Q: The target is acylphosphatase from Borrelia garinii subsp. bavariensis, with this sequence: MYKQQYFISGKVQGVGFRFFTEQIANNMKLKGFVKNLNDGRVEIVAFFNTNEQMKKFEKLLKNGNKYSNIENIEKKTLDENYPFQFNNFKIYY

The starting nanobody, numbered sequentially along its chain, is: QVQLVESGGGLVQAGGSLRLSCAASGITVSDYIMAWYRQDPGKQRALVARIFYGGSTNYDDSVKGRFTISRDNAKNTVHLQMNSLKPEDTAVYYCNARDNLYDASYWGQGTQVTVSS

Backbone model:
Amino acid sequence: MYKQQYFISGKVQGVGFRFFTEQIANNMKLKGFVKNLNDGRVEIVAFFNTNEQMKKFEKLLKNGNKYSNIENIEKKTLDENYPFQFNNFKIYY
Amino acid sequence: QVQLVESGGGLVQAGGSLRLSCAASGITVSDYIMAWYRQDPGKQRALVARIFYGGSTNYDDSVKGRFTISRDNAKNTVHLQMNSLKPEDTAVYYCNARDNLYDASYWGQGTQVTVSS
């Protein structure tokens, strides 16, 4: 189980990026969330069963949707003490 | 094995143009933040131009309007079009590939650009 927290920088708010992320995550049956941060970044938490699944998701994030412009992606591995569990992938507002 | 190979440097008169190329192998350039750095003798490398994952760009103020970074995903290359060259543009230019997801960074060997008065 890979538990990852991502911070996405660039033209990523107000361009449908959270909806794009939710569509990818649902197609891949990922659990977690995506939300806008007050500093203009997008935060994503996602749980993966395999390294291959994780790398596929990361490549799709780098590409973005038609209206976004991805400048940087930072990743933090969440440990086993991360307290939240998810049954699906949600957009948080 | 990751390799970045720069080419296109040389001697040019002030006001002239050069086009630098960076051929990448072992990586896909669209997976990386690609950049050109320059190094003056005795100094640290300084950023010249950067192209992000999504294709937006960032330039040092001294080259804005004169230099253009671009990426050719089909050929797996990155270019620096250098117009209106000045003697102070004389330096060794390096290609860099960076992926902050995995803290990966790769450098080319450098190509010399010399701009005469």
């Amino acid at each position: 189980m890979y538990k990852q927290q991502y911070f996405i920088s660039g033209k990523v708010q107000g361009v449908g990026f959270r909806f794009f992320t939710e569509q990818i995550a649902n197609n891949m049956k990922l659990k977690g969330f995506v939300k806008n941060l007050n500093d203009g970044r997008v935060e994503i938490v996602a749980f993966f069963n395999t390294n291959e699944q994780m790398k596929k998701f990361e490549k799709l994030l780098k590409n973005g949707n038609k209206y976004s412009n991805i400048e940087n992606i930072e990743k933090k591995t969440l440990d086993e003490n991360y307290p939240f569990q998810f049954n699906n992938f949600k957009i948080y507002y | 094995q990751v390799q970045l190979v720069e080419s296109g440097g040389g001697l040019v008169q002030a006001g002239g143009s050069l086009r630098l190329s960076c051929a990448a192998s072992g990586i896909t350039v669209s997976d990386y933040i690609m950049a050109w750095y320059r190094q003056d003798p005795g100094k640290q490398r300084a950023l010249v131009a950067r192209i992000f994952y999504g294709g937006s760009t960032n330039y040092d103020d001294s080259v804005k309007g004169r230099f253009t970074i671009s990426r050719d995903n089909a050929k797996n290359t990155v270019h620096l079009q250098m117009n209106s060259l000045k003697p102070e543009d004389t330096a060794v230019y390096y290609c860099n590939a960076r992926d902050n997801l995995y803290d990966a960074s790769y450098w080319g060997q450098g190509t010399q650009v010399t701009v005469s008065s």

A: All structures and binding effects discussed here are computed predictions, not measurements.

Q: What happens with phenylalanine in place of Leu101, in the nanobody's CDR3?

A: The candidate comes out far behind in the prediction. Leu101 nestles against the target's Tyr6, Glu58, Lys62, Ile73 and Lys75, where a helix meets a strand. With phenylalanine, no reliable binding arrangement emerges, perhaps because a rigid ring cannot fit that space. The starting design remains the parent sequence.

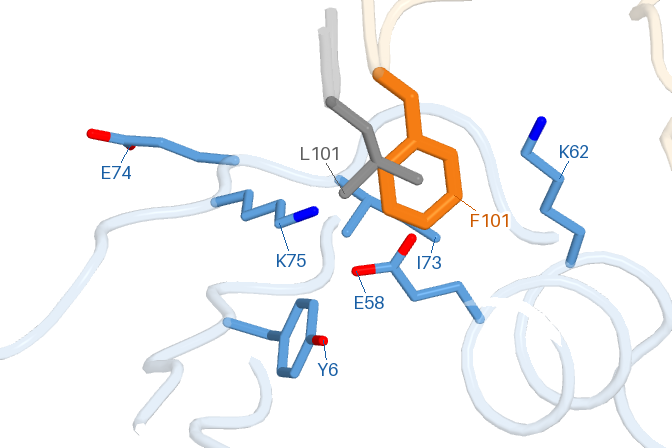
Phenylalanine (new side chain, orange) in place of Leu101 (old side chain, gray), with target residues including Glu58, Lys62 and Ile73 in blue. In every panel, a dashed line is a polar contact in that particular model; only those that persist from model to model count as bonds in the text.

Q: And serine in place of Ile33, in CDR1?

A: Predicted binding is essentially unchanged. Ile33 only grazes the target's Glu71 and Asn72, and serine makes no lasting contact. The binder's Tyr53 and Gly54 lose their backbone hydrogen bonds to target Ile70, and Tyr53 leaves Asn72, apparently at little cost. The parent sequence keeps Ile33.

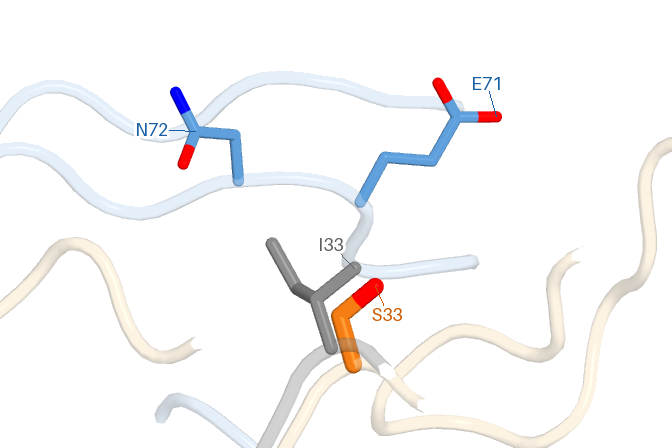
Serine in place of Ile33, with target Glu71 and Asn72.

Q: What about serine in place of Gly55, in CDR2?

A: The modelled interface holds about level. Neither residue engages the target steadily, so the added hydroxyl has no evident partner there. The binder's Tyr53 loses touch with target Glu71, and the replacement is not carried forward.

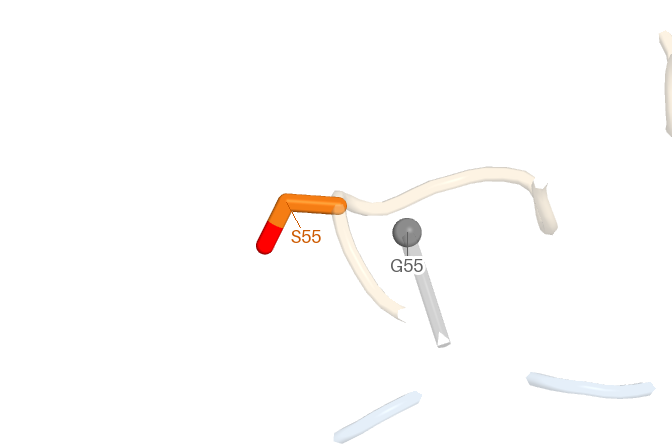
Serine in place of Gly55, with no target residue near enough to be drawn.

Q: How does CDR2 fare with tyrosine in place of Phe52 and tryptophan in place of Tyr53?

A: The pair is predicted to stabilize the complex, and this candidate becomes the parent sequence. Tyr52 rests against target Glu71, as phenylalanine does. Trp53 keeps the contacts with target Lys62, Ile70 and Asn72 and trades Glu71 for Ile73, while the backbone hydrogen bonds from binder positions 53 and 54 to Ile70 disappear. The broader ring may cover more nonpolar surface, but the replacements arrive together, so neither can take the credit alone.

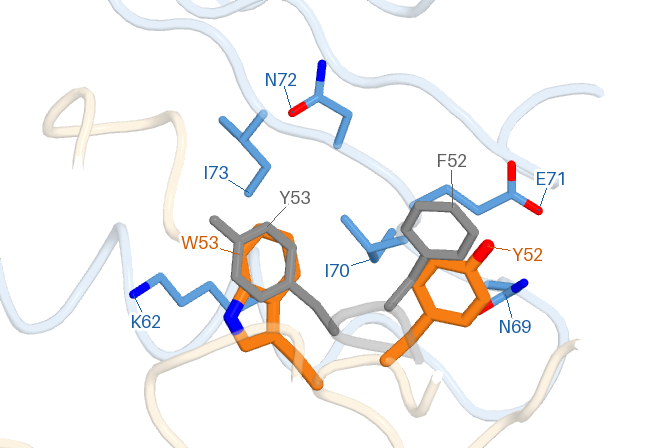
Tyrosine in place of Phe52 and tryptophan in place of Tyr53, with target Lys62, Ile70, Glu71, Asn72 and Ile73.

Q: What does phenylalanine in place of Trp53 do?

A: The modelled interface deteriorates sharply. Phenylalanine still lies against the target's Lys62 and Ile70 but no longer reaches Asn72 or Ile73. This suggests that tryptophan's second ring matters for spanning the gap from helix to strand. Trp53 stays.

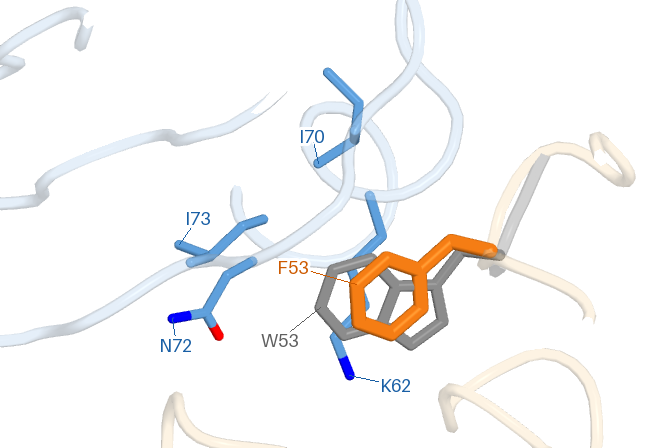
Phenylalanine in place of Trp53, with target Lys62, Ile70, Asn72 and Ile73.

Q: In CDR3, what follows from tyrosine in place of Asn100?

A: It is expected to hurt badly, and the parent sequence stands. Asn100 sits against target Asn72 and hydrogen-bonds to it, a natural pairing of small amides. With tyrosine the complex cannot be modelled with confidence, possibly because the ring is too bulky so near the strand.

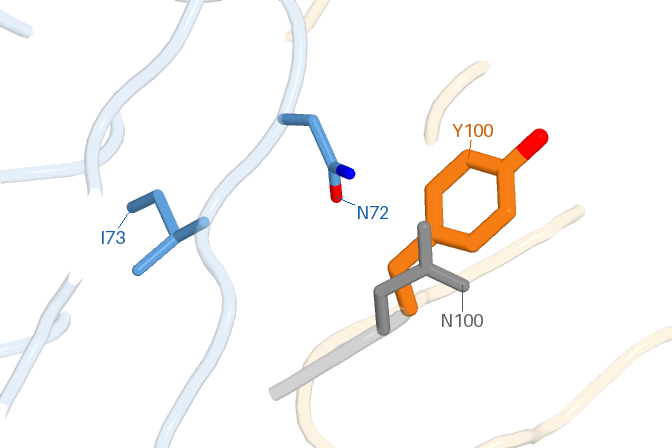
Tyrosine in place of Asn100, with target Asn72 and Ile73.

Q: And proline in place of Asp31, in CDR1?

A: This is predicted to diminish binding greatly, so Asp31 is retained. The aspartate forms a salt bridge with Lys59 on the target's helix, and its backbone hydrogen-bonds to Lys62. The proline candidate has no dependable placement on the target. Proline both removes the charge and constrains the backbone, and either could be responsible.

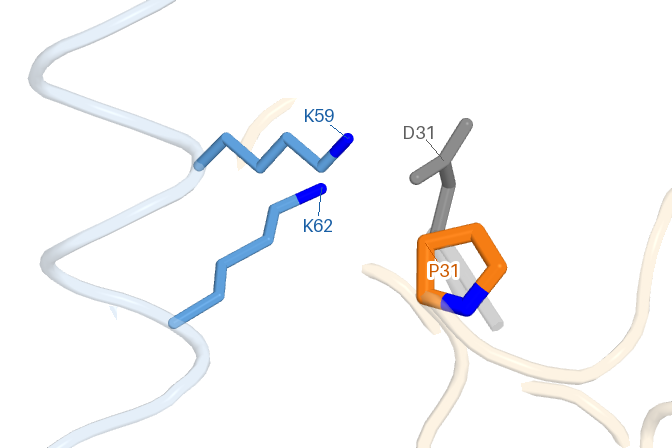
Proline in place of Asp31, with target Lys59 and Lys62.

Q: What about phenylalanine in place of Gly54, in CDR2?

A: It falls well behind the parent sequence in the prediction and is dropped. Gly54 just brushes the target's Lys62 and Asn63, whereas phenylalanine leans on Asn69 and Ile70 in a target loop. The added contact does not explain the setback; CDR2 may need glycine's small size or backbone freedom here.

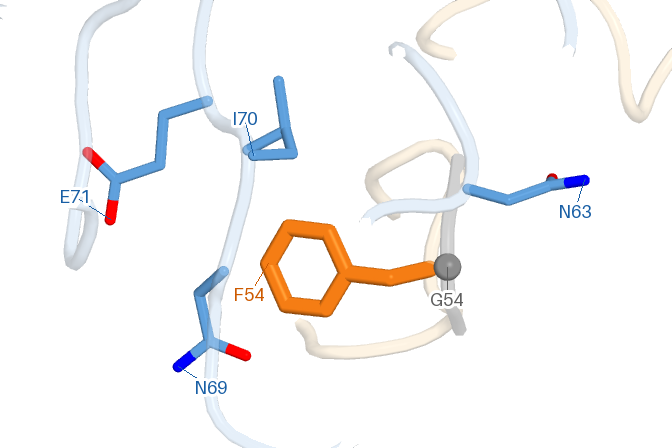
Phenylalanine in place of Gly54, with target Asn63, Asn69 and Ile70.

Q: What comes of lysine in place of Ser30, in CDR1, together with proline in place of Gly54?

A: The combination is predicted to destabilize the complex, and neither replacement is kept. Ser30 only skims target Lys59, while Lys30 hydrogen-bonds to Asn63. Pro54 presses against the target's Asn63 and Ile70, but the binder's Leu101 loses contact with Glu58. A stiffer CDR2 or a positive charge near a lysine-rich helix could be the cause; this candidate cannot separate them.

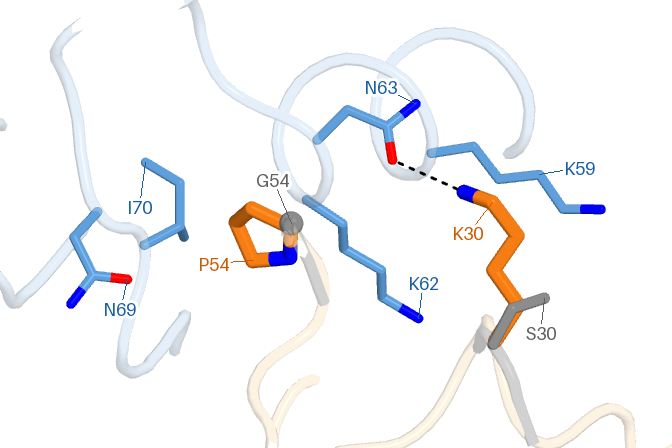
Lysine in place of Ser30 and proline in place of Gly54, with target Lys59, Lys62, Asn63 and Ile70.

Q: How about tyrosine in place of Leu101?

A: A steep loss of binding is predicted. In the current parent sequence, Leu101 touches the target's Glu58, Lys62 and Ile73, and makes a backbone-to-backbone hydrogen bond with Ile73. Tyrosine, like phenylalanine, leaves the binder's position uncertain, which points to the ring as the difficulty. Leucine stays.

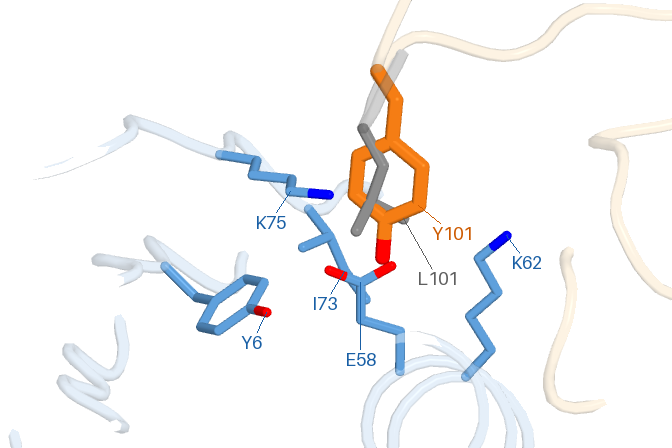
Tyrosine in place of Leu101, with target Glu58, Lys62, Ile73 and Lys75.

Q: What if tyrosine in place of Asn100 is combined with phenylalanine in place of Leu101?

A: The candidate trails far behind in the prediction and is set aside. No trustworthy complex emerges to preserve the parent sequence's hydrogen bonds to target Asn72 and Ile73. Each replacement is also unfavorable alone, and nothing suggests that one ring compensates for the other.

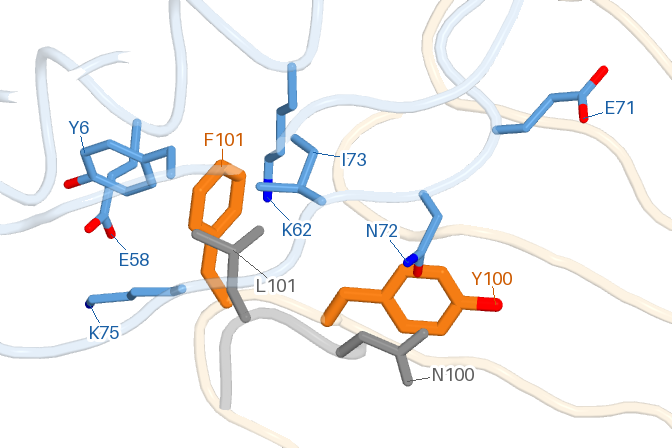
Tyrosine in place of Asn100 and phenylalanine in place of Leu101, with target Glu58, Lys62, Asn72 and Ile73.

Q: Back in CDR2, what is the effect of histidine in place of Tyr52?

A: It is expected to hurt, so Tyr52 remains. Histidine keeps the contact with target Glu71 and even adds a hydrogen bond to that residue's backbone. The contacts alone do not account for the decline, though a smaller, more polar ring may cover the glutamate's carbon chain less well.

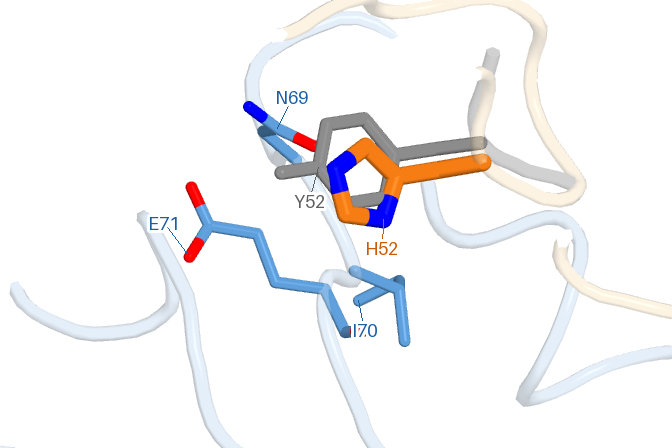
Histidine in place of Tyr52, with target Asn69, Ile70 and Glu71.

Q: And histidine in place of Asn100?

A: This is predicted to destabilize the complex severely, leaving the parent sequence as it is. Histidine could in principle mimic asparagine's hydrogen bond to target Asn72, yet no convincing binding arrangement appears. As with tyrosine, a ring seems to be the wrong shape here, even a polar one.

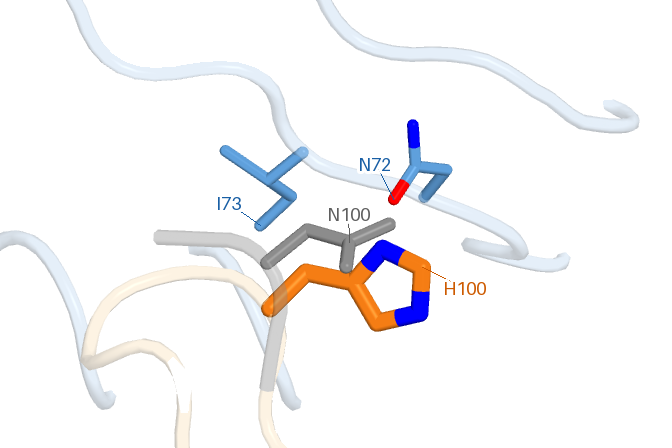
Histidine in place of Asn100, with target Asn72 and Ile73.

Q: What happens with isoleucine in place of Leu101?

A: The modelled interface improves, and Ile101 joins the parent sequence. Isoleucine keeps leucine's contacts with the target's Glu58, Lys62 and Ile73, including the backbone hydrogen bond, and also reaches Lys75. The two are the same size, so shape is the likely reason. Isoleucine branches closer to the backbone, which may fit better and favor the extended conformation that pairs with a strand.

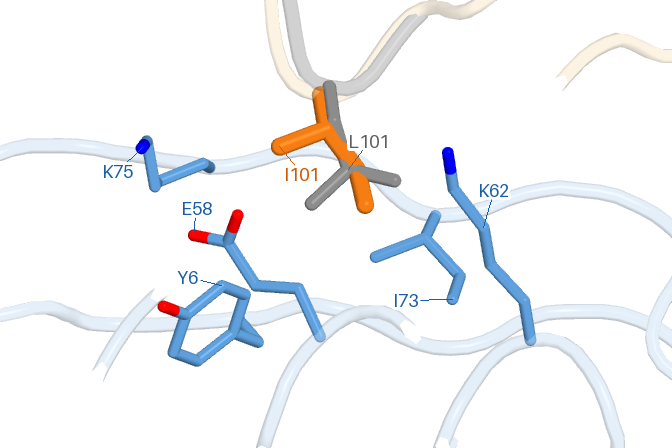
Isoleucine in place of Leu101, with target Glu58, Lys62, Ile73 and Lys75.

Q: And tryptophan in place of Ile101?

A: Here predicted binding drops heavily, and isoleucine is kept. Its snug fit between the target's helix and Ile73 gives way to a complex that cannot be placed reliably. Phenylalanine, tyrosine and tryptophan all behave this way, suggesting a recess with room for an aliphatic side chain but not an aromatic one.

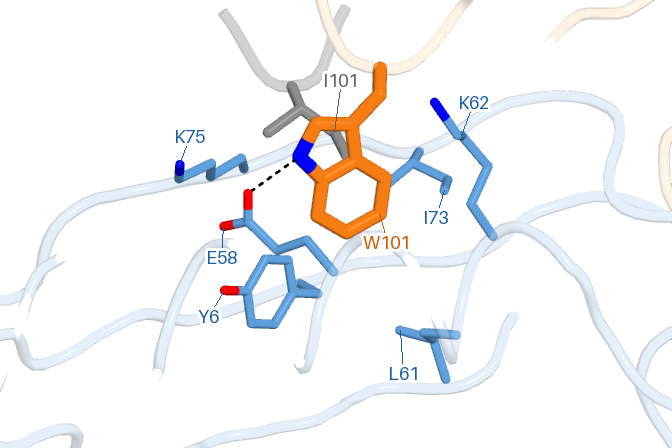
Tryptophan in place of Ile101, with target Glu58, Leu61, Lys62, Ile73 and Lys75.

Q: What about aspartate in place of Tyr52?

A: The modelled interface deteriorates greatly, and the parent sequence keeps tyrosine. Aspartate leaves target Glu71 for Ile70, touching it and hydrogen-bonding to its backbone. The binder's Ser56 gains contact with target Asn69, but its Tyr102 loses packing against Glu58 and Lys75, along with the hydrogen bond to Lys75. Repulsion from Glu71 or loss of the ring may shift the binder enough to loosen CDR3.

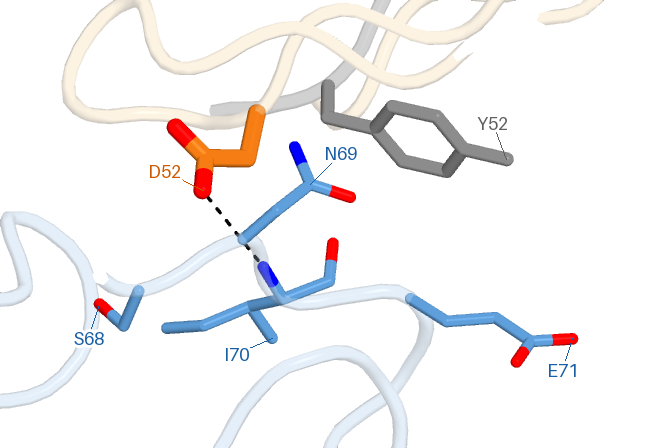
Aspartate in place of Tyr52, with target Asn69, Ile70 and Glu71.

Q: What does threonine in place of Asn100 do?

A: It is predicted to boost binding and is carried forward. Threonine retains the packing and hydrogen bond with target Asn72 and adds a hydrogen bond to the backbone of Ile73. The binder's Tyr102 also gains contact with target Lys55. A compact, branched side chain with a hydroxyl seems to suit the strand's edge, where tyrosine and histidine do not.

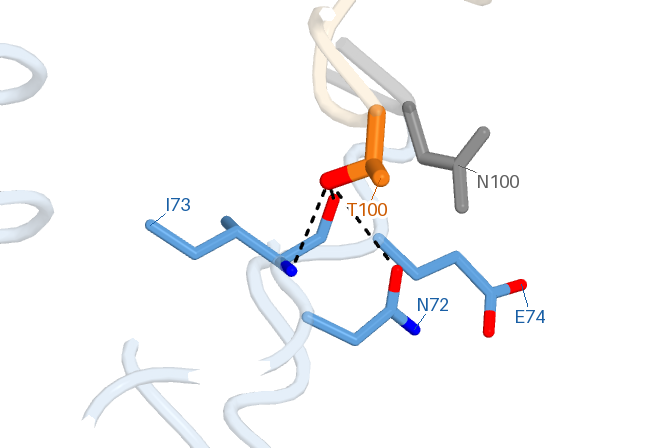
Threonine in place of Asn100, with target Asn72, Ile73 and Glu74.

Q: Which design is best overall?

A: The one carrying Tyr52, Trp53, Thr100 and Ile101. It comes out far ahead of the starting nanobody in the prediction, with a confidently modelled interface. Its sequence is: QVQLVESGGGLVQAGGSLRLSCAASGITVSDYIMAWYRQDPGKQRALVARIYWGGSTNYDDSVKGRFTISRDNAKNTVHLQMNSLKPEDTAVYYCNARDTIYDASYWGQGTQVTVSS

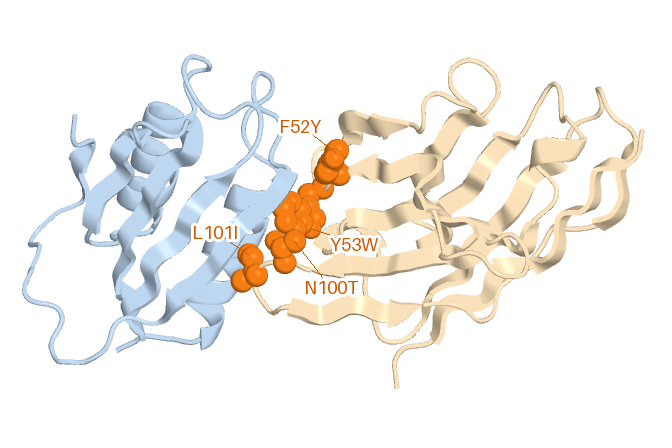
The whole final complex, with the target pale blue, the binder pale orange and the side chains that differ from the start as orange spheres.

Q: What does this target want from a binder?

A: The predictions favor a binder that spans the helix bearing Glu58, Lys59 and Lys62 and the neighboring strand from Glu71 to Lys75. In CDR3, they favor small, polar threonine at 100 and branched, aliphatic isoleucine at 101, both hydrogen-bonding to the backbone of target Ile73. In CDR2, they favor tyrosine at 52 against target Glu71 and tryptophan at 53, reaching from Lys62 to Ile73.

Around these, the binder's Asp31 and Asp99 form salt bridges with target Lys59 and Lys62, respectively. Its Tyr102 hydrogen-bonds to Glu58 and Lys75, and its Ser56 to Asn69, although of these supporting residues only Asp31 is probed by a replacement.

The predictions argue against rings at binder positions 100 and 101, phenylalanine at 53, histidine or aspartate at 52, and proline at 31. They favor keeping glycine at 54, while serine at 33 or 55 makes little difference. Extra contacts alone are not enough: the modelled gains come where a side chain's size and shape appear to suit its site.